Nanobody design against a Flavobacterium DUF4843 protein

The target was a DUF4843 domain-containing protein from Flavobacterium, possibly just one domain of it. The site combined strands and loops, with hydrophobic side chains lying among charged and polar ones.

Target sequence: MKTNYTPIKIMFFFVSFFALSQTFSSCSKNIEFENSNVVPAARGDVSVKKDKNDNYNIKLEVSYLAEPERLQPPKKHYVVWLSSEQNQIPLNIGQIVGTSRLHVKFESVSSSKPKRIFITAEDDASTQYPSNFVVLETDKF

Starting nanobody (VHH) sequence: QLQLVESGGGLVQAGGSMRLSCAASRNSNFFGMGWHRQAPGKQRELVAKIVVVDTSYADSVKGRFTISRDNTKNTVYLQMNSLKVEDTAVYYCAAIDKDNLQPYWGQGTQVTVSS

Predicted complex (target, then binder):
Amino acid sequence: MKTNYTPIKIMFFFVSFFALSQTFSSCSKNIEFENSNVVPAARGDVSVKKDKNDNYNIKLEVSYLAEPERLQPPKKHYVVWLSSEQNQIPLNIGQIVGTSRLHVKFESVSSSKPKRIFITAEDDASTQYPSNFVVLETDKF
Amino acid sequence: QLQLVESGGGLVQAGGSMRLSCAASRNSNFFGMGWHRQAPGKQRELVAKIVVVDTSYADSVKGRFTISRDNTKNTVYLQMNSLKVEDTAVYYCAAIDKDNLQPYWGQGTQVTVSS
């Protein structure tokens, strides 16, 4: 007798089952930020590494990033965002703090698998939703 | 009252191109904008969207349609190339701001692709 009707409340989201043949290692990836018209001198990259607890360690470095007060319009903070397939809204993974004018470093950890990292200029570093003032972004990875 | 104003629809031959525009009637800081369409007798379907920097497309339009936005004007565009008769539909602009998380909808613009 195999009449188990477990009504799983499946969100209507289509769950794509990928083939099991993931031949690529989930090793650390290094992804460059795209050139930006907002901060044209800035250059940088993002490093992503999965740890033993299935969390993602995100590190970024940016050289020659103008202070947010020098932007037009001026802003107070740079906030780093993580786009993922798990969340429809990008996650605020922290603000960039303690900068030298030449080099900026940022680190964070997320349980969500990143598909893109981007940086906005904000007046409120704890905002839950990004503004449209995107300063730097990676390509989708 | 915040309104989305669509423009650019009309009649085009198969294989042709068309660009739709959608502008907010007031300055708003939308974090998501996009396009849906509804053909006669069918359900409304997502065509393309931008959530901040992330774009996504329906499979039926990938490679033919391109969504873009002008953040300084709160305007979203849909460039439609290699149009097919099955692209005939009313196209609706949608936008979501961070305060309400409920979509605003435009009135729609008709796109008709003739063979």
């Amino acid at each position: 007798m195999k009449t188990n009707y477990t009504p799983i409340k499946i969100m209507f989201f289509f769950v794509s089952f990928f083939a099991l043949s993931q031949t690529f290692s989930s090793c650390s990836k290094n992804i460059e930020f795209e050139n930006s018209n907002v901060v044209p001198a800035a250059r940088g990259d993002v490093s992503v590494k999965k740890d033993k607890n299935d969390n993602y360690n995100i590190k970024l470095e940016v050289s020659y990033l103008a202070e947010p007060e020098r932007l037009q319009p001026p802003k107070k903070h740079y906030v780093v965002w993580l786009s993922s397939e798990q969340n429809q809204i990008p996650l605020n993974i922290g603000q960039i703090v303690g900068t030298s004018r030449l080099h900026v470093k940022f680190e964070s950890v997320s349980s969500s698998k990143p598909k893109r990292i981007f940086i906005t200029a904000e007046d409120d570093a704890s905002t839950q939703y990004p503004s449209n003032f995107v300063v730097l972004e990676t390509d989708k990875f | 009252q915040l309104q989305l104003v669509e423009s650019g629809g009309g009649l085009v031959q198969a294989g042709g191109s068309m660009r739709l525009s959608c502008a907010a009637s007031r300055n708003s800081n939308f974090f998501g904008m996009g396009w849906h369409r509804q053909a006669p007798g069918k359900q409304r379907e997502l065509v393309a969207k931008i959530v901040v920097v992330d774009t996504s497309y329906a499979d039926s339009v990938k490679g033919r349609f391109t969504i873009s936005r002008d953040n300084t004007k709160n305007t979203v565009y849909l460039q439609m190339n290699s149009l097919k008769v099955e692209d005939t539909a009313v196209y609706y602009c949608a936008a979501i701001d961070k305060d309400n998380l409920q979509p605003y909808w435009g009135q729609g613009t008709q796109v008709t692709v003739s063979s």

All structures were computed, and every statement about binding comes from a prediction of the interface, not a measurement. Residues are numbered sequentially along each chain, not by an antibody scheme.

At the start, N29 and the backbone of F30, in the binder's CDR1 loop, hydrogen-bonded to target N132. CDR2 lay mainly against the target's strands, around R116 and F118, while K98 and L101 in CDR3 rested on target Y129. Each candidate carried replacements in the binder and was compared with the parent sequence, the best design up to that point.

1. L101G removed the CDR3 leucine side chain that rested on target Y129. Computed binding went up sharply, and this candidate became the parent sequence. The glycine only grazed Y129, but binder K98 gained a hydrogen bond to target T127 and contact with P130, and binder V51 settled against target P90. Binder N29 lost its hydrogen bond to the target's N132 backbone. Less bulk, or glycine's greater backbone freedom, may have let neighbouring residues fit better.

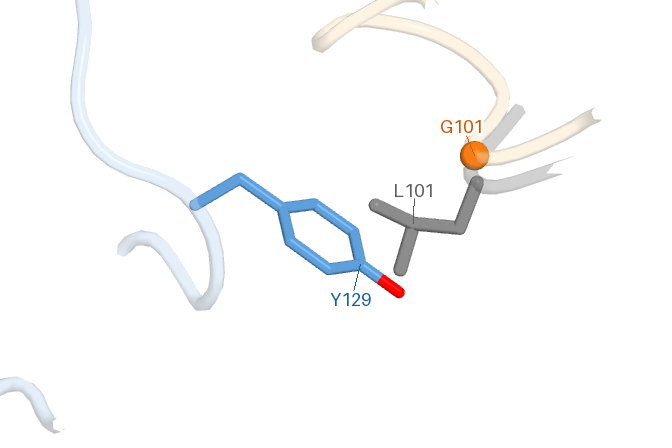
L101G beside target Y129, with the old binder laid onto the new pose, the old side chain in gray, the new residue in orange and the target in blue. Throughout, dashed lines are the polar contacts of just the one model drawn; the description keeps to bonds found in a majority of the models.

2. D97E lengthened an acidic CDR3 residue that had no lasting contact with the target. Predicted binding was weaker, and the replacement was dropped. The glutamate found no steady partner either, so the contacts do not explain the loss.

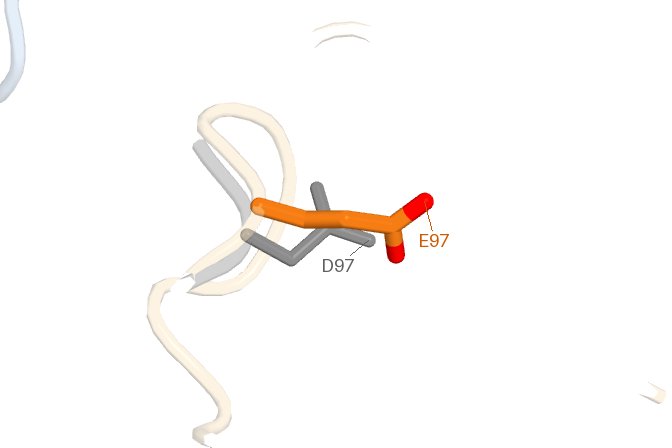
D97E, with no target residue near enough to be drawn.

3. V53I+K98T changed two loops. V53 in CDR2 had nestled among target R116, F118, V134 and E137. Binder K98 had formed a salt bridge with target E122 and hydrogen bonds to T127 and the Y129 backbone, while lying along Y129, P130 and S131. Computed binding went down steeply, and the parent sequence stayed. The isoleucine kept its neighbours except V134, whereas the threonine only brushed the target loop. Losing lysine's reach and charge is a plausible cause, although neither replacement was tested alone.

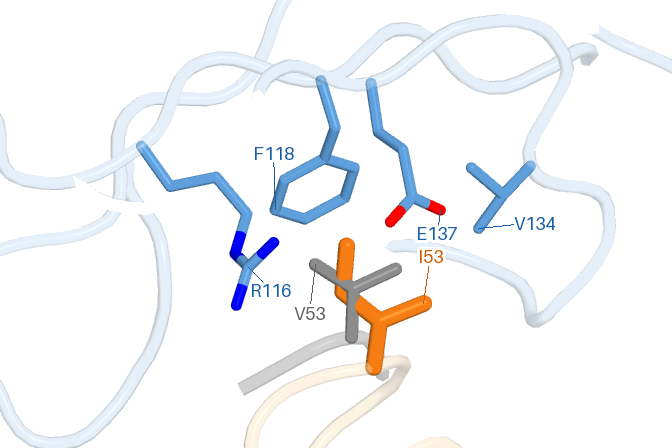
V53I with target R116, F118, V134 and E137.

4. N29D+T55I altered two peripheral residues: N29 in CDR1 had lightly touched target N132, and T55 in CDR2 had grazed target K140. The pair was predicted to strengthen binding, and both were carried forward. The aspartate made only faint contact with target S131 and N132, and the isoleucine had no steady partner. These contacts neither explain the gain nor show which replacement supplied it.

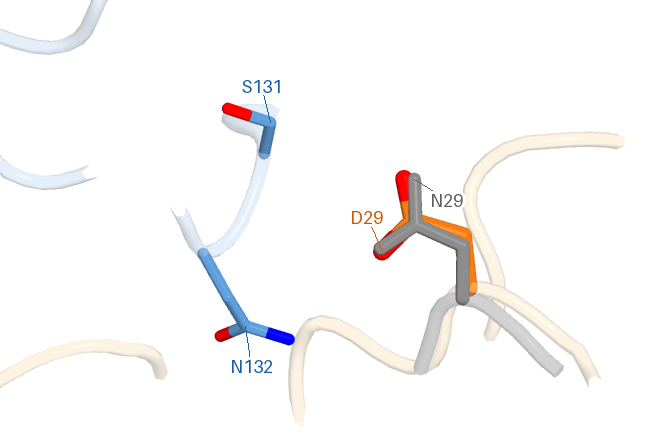
N29D with target S131 and N132.

5. F30S+D54E+K98M involved all three CDRs. The binder's F30 backbone had bonded to target N132, its D54 had a hydrogen bond to target S83 and a salt bridge with R116, and its K98 had paired with target E122. Predicted binding was much weaker, and the candidate was discarded. It could not be placed reliably on the target, so its contacts are unknown. Methionine cannot form lysine's salt bridge, and glutamate may have overreached the spot that suited aspartate.

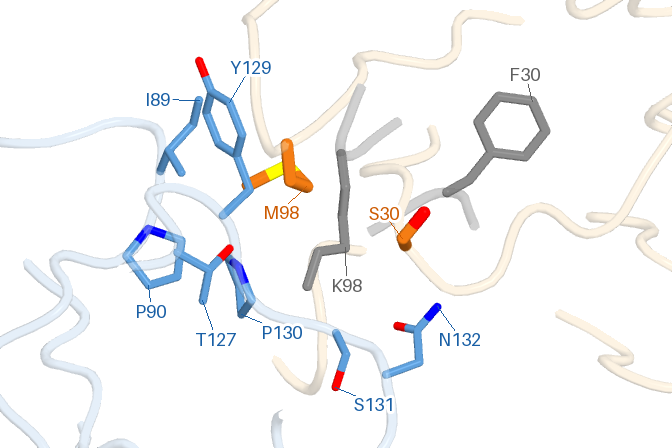
K98M and F30S laid onto the earlier design's pose, with target residues including I89, Y129, P130 and N132.

6. F30G+F31L+V53K replaced two CDR1 rings and a CDR2 valine. Binder F30 had bonded through its backbone to target N132, F31 had leaned on target I89, Y129 and P130, and V53 had occupied the patch around target R116 and F118. Computed binding fell a long way, and nothing was kept. No dependable model of the complex emerged. Lysine may have been too long and too positive beside R116, and losing the rings may have loosened CDR1.

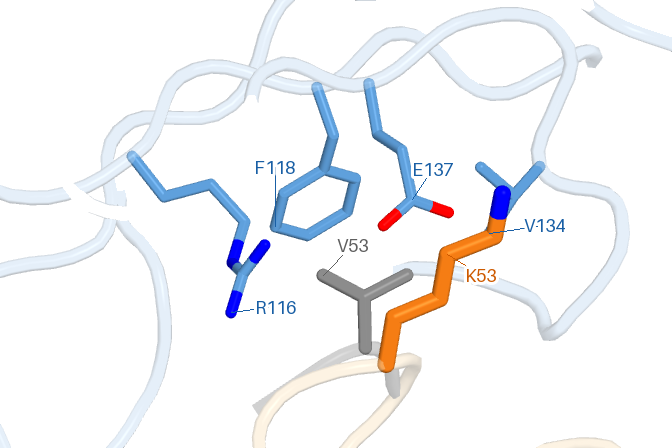
V53K laid onto the earlier design's pose, among target R116, F118, V134 and E137.

7. G101L restored the original leucine where glycine had skimmed target Y129. This was predicted to weaken binding greatly, so glycine stayed. The binder's position became uncertain, leaving no contacts to read. As a single replacement, it supported the inference from the first candidate that this position benefited from being small or flexible.

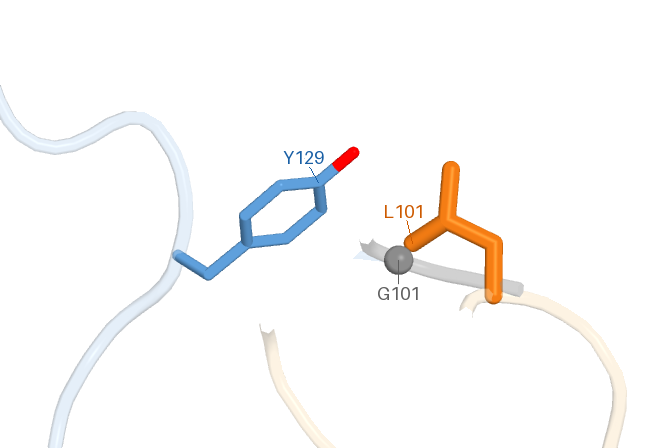
G101L beside target Y129.

8. F31Y+D54R+K98R changed the binder ring that lay on target I89, Y129 and P130, along with the salt-bridge partners of target R116 and E122. Predicted binding was far weaker, and the parent sequence was retained. No trustworthy arrangement was found. An arginine at 54 would face the like charge of target R116, an obvious suspect, though the other two replacements may have contributed.

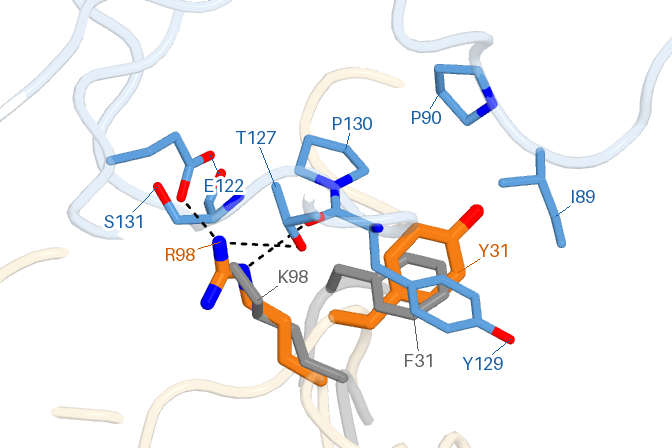
K98R and F31Y with target residues including I89, E122, T127 and Y129.

9. In V51T+K98Y+G101L, the old valine had rested on target P90, the lysine had bonded to target E122 and the Y129 backbone, and the glycine had just reached Y129. Computed binding dropped heavily, and the candidate was set aside. Its placement was unresolved. G101L alone had already produced a large loss in this parent sequence, so little can be inferred about its companions.

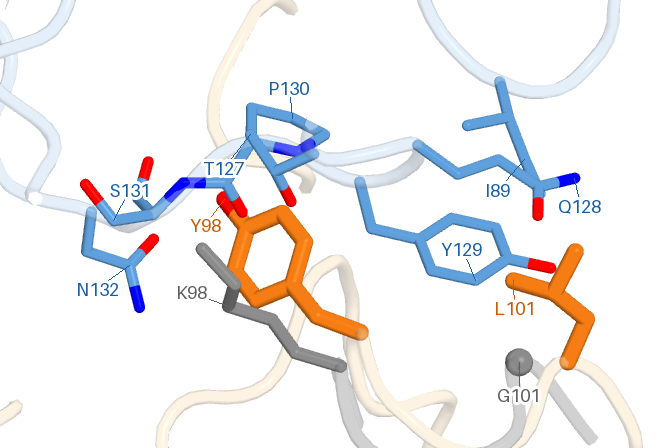
K98Y and G101L laid onto the earlier design's pose, with target I89 and residues T127 through N132.

10. S28L+G32L+N100T put leucines at two CDR1 positions without steady target contact and changed a CDR3 asparagine that had grazed target Y129. The combination was predicted to weaken binding severely and was not kept. The complex could not be modelled with confidence. Added bulk might have disturbed CDR1, but the old contacts offer no explanation.

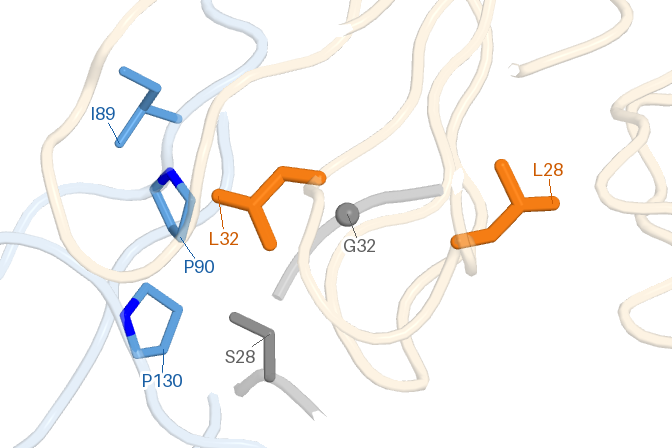
G32L and S28L with target I89, P90 and P130.

11. G32I+I96V+N100T changed G32 in CDR1 and I96 in CDR3, neither in steady contact with the target, and N100, which had lightly touched target Y129. Computed binding went up, and all three entered the parent sequence. None of the new residues held a target contact, so the benefit may have come indirectly through loop shape. Since N100T and a larger residue at 32 were acceptable here, the previous loss may have reflected S28L, leucine's particular shape at 32, or the absence of I96V.

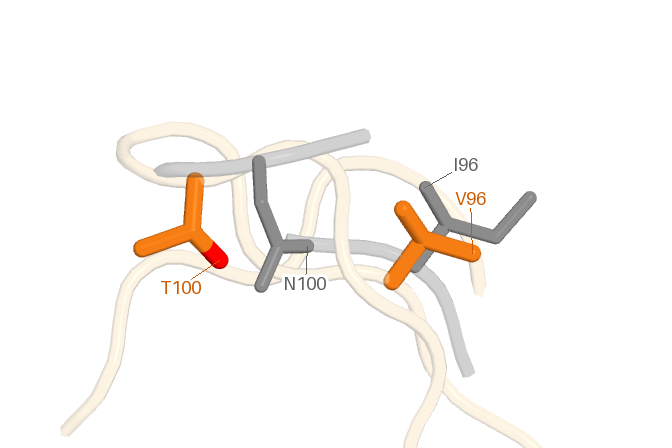
N100T and I96V, with no target residue close enough to be shown.

12. G101E placed an acidic side chain where glycine had barely met target Y129. Predicted binding was weaker, and glycine was retained. The glutamate lay against Y129, and binder D29 gained a hydrogen bond to the target's N132 backbone. This resembled the starting design with leucine at 101, and suggests that the added contacts did not repay the loss of glycine's small size or flexibility.

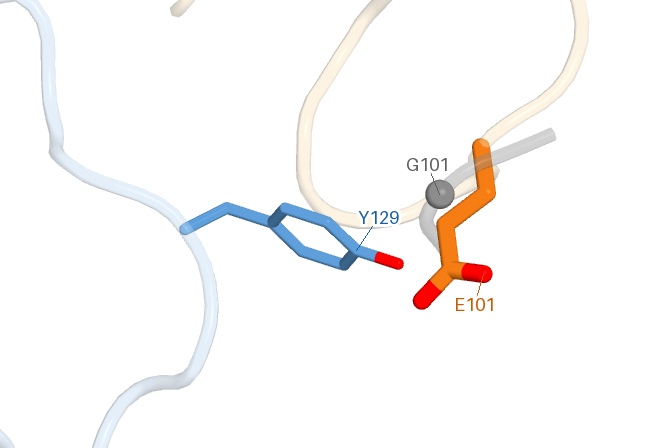
G101E beside target Y129.

13. F31Q+D54S+G101A replaced the ring lying on target I89, Y129 and P130, the aspartate bonded to target S83 and R116, and the glycine near target Y129. Computed binding went down a great deal, leaving the parent sequence in place. There was no reliable pose to inspect. Glutamine is a polar substitute for a hydrophobic ring and serine cannot form a salt bridge, so two anchors may have been lost together.

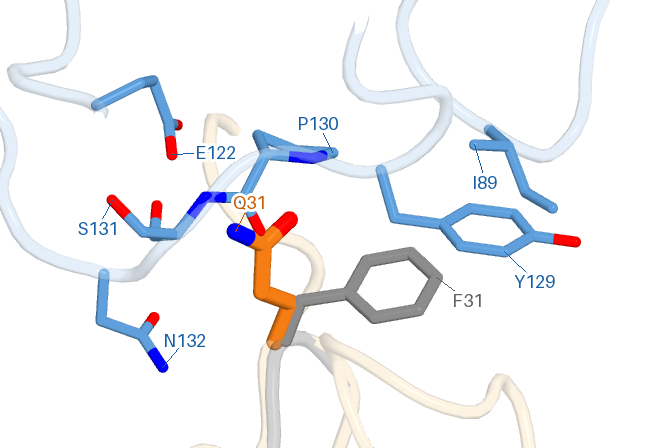
F31Q laid onto the earlier design's pose, with target residues including I89, Y129 and P130.

14. F31Y+G101A added a hydroxyl to the ring that touched target I89, Y129 and P130, and a methyl to the glycine that skimmed Y129. The pair was predicted to weaken binding and was dropped. The tyrosine kept I89 and Y129 but lost P130, while the alanine pressed on Y129. Either could have been responsible, though the alanine echoed leucine and glutamate, whose closer contact with Y129 also accompanied weaker predicted binding.

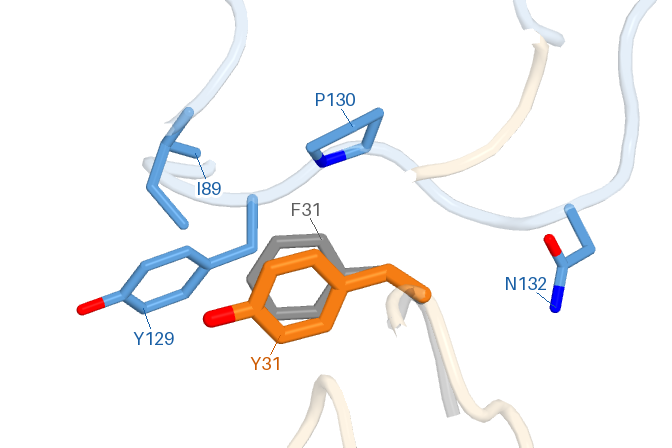
F31Y with target I89, Y129, P130 and N132.

15. F31Y+V52M+K98Y altered three binder residues that all touched target P130. F31 had also contacted target I89 and Y129, V52 had met target F118, and K98 had bonded to target E122, T127 and the Y129 backbone. Predicted binding was much weaker, and none was carried forward. The binder had no well-defined placement. Three larger side chains may have crowded P130, and tyrosine could not supply lysine's charge.

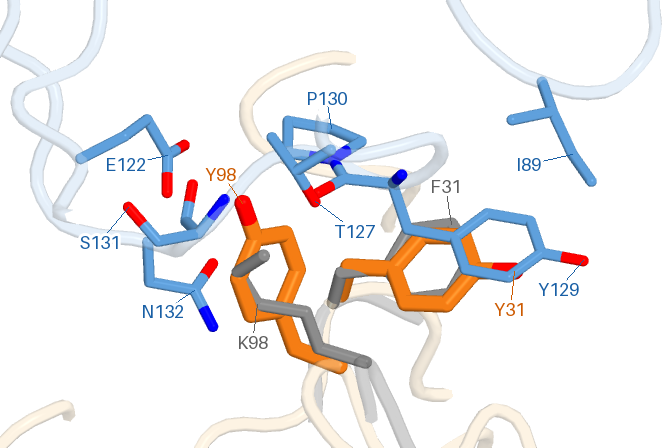
K98Y and F31Y laid onto the earlier design's pose, with target residues including I89, E122, Y129 and P130.

16. S28T added a methyl group to a CDR1 serine with no lasting target contact. Computed binding was essentially unchanged, and the parent sequence stayed. The threonine made no steady contact either, consistent with a conservative change outside the interface.

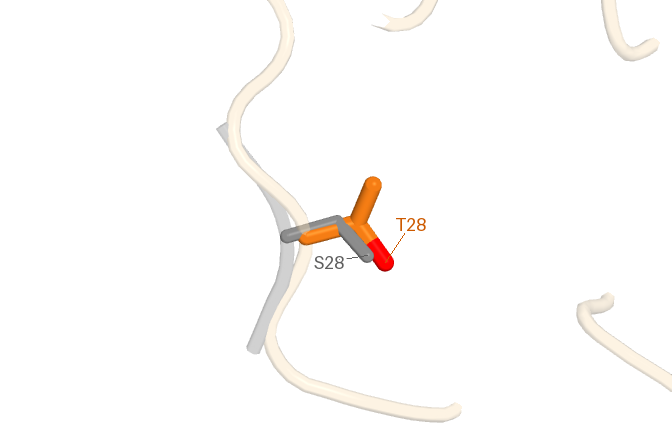
S28T, with no target residue within drawing range.

The best design overall was candidate 11, which carried N29D+G32I+T55I+I96V+N100T+L101G. Its predicted binding was far stronger than that of the starting design, and its interface was modelled with confidence.

Final sequence: QLQLVESGGGLVQAGGSMRLSCAASRNSDFFIMGWHRQAPGKQRELVAKIVVVDISYADSVKGRFTISRDNTKNTVYLQMNSLKVEDTAVYYCAAVDKDTGQPYWGQGTQVTVSS

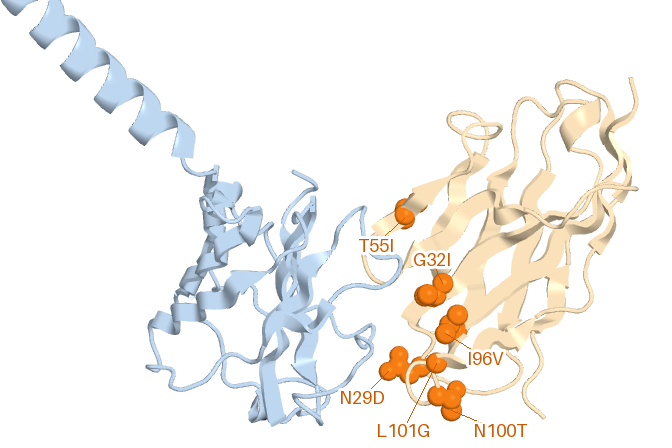
The whole final complex, with the target in pale blue, the binder in pale orange and the side chains that differ from the start as orange spheres.

For this target, the predictions favored hydrophobic contacts combined with matched charges. Binder F31 laid an aromatic ring on target I89, Y129 and P130. Compact valines in CDR2 covered more of the site: V51 on target P90, V52 on target F118 and P130, and V53 among target R116, F118, V134 and E137. A short acid at binder position 54 met target S83 and R116, and a long, positive lysine at 98 reached target E122 while bonding to T127 and the Y129 backbone. Hydrogen bonds from binder K49 to target Q88 and from the binder's F30 backbone to target N132 completed the interface.

The best-isolated preference was for glycine at binder position 101, where more contact with target Y129 did not improve predicted binding. The predictions also favored aspartate over glutamate at 97. They argued against removing or reversing the charges at 54 and 98, making 31 more polar, or enlarging 52 and 53, although those replacements were only tried in combinations. Apart from L101G, the predicted gains came from groups of replacements with little or no target contact, which left the main interface residues intact.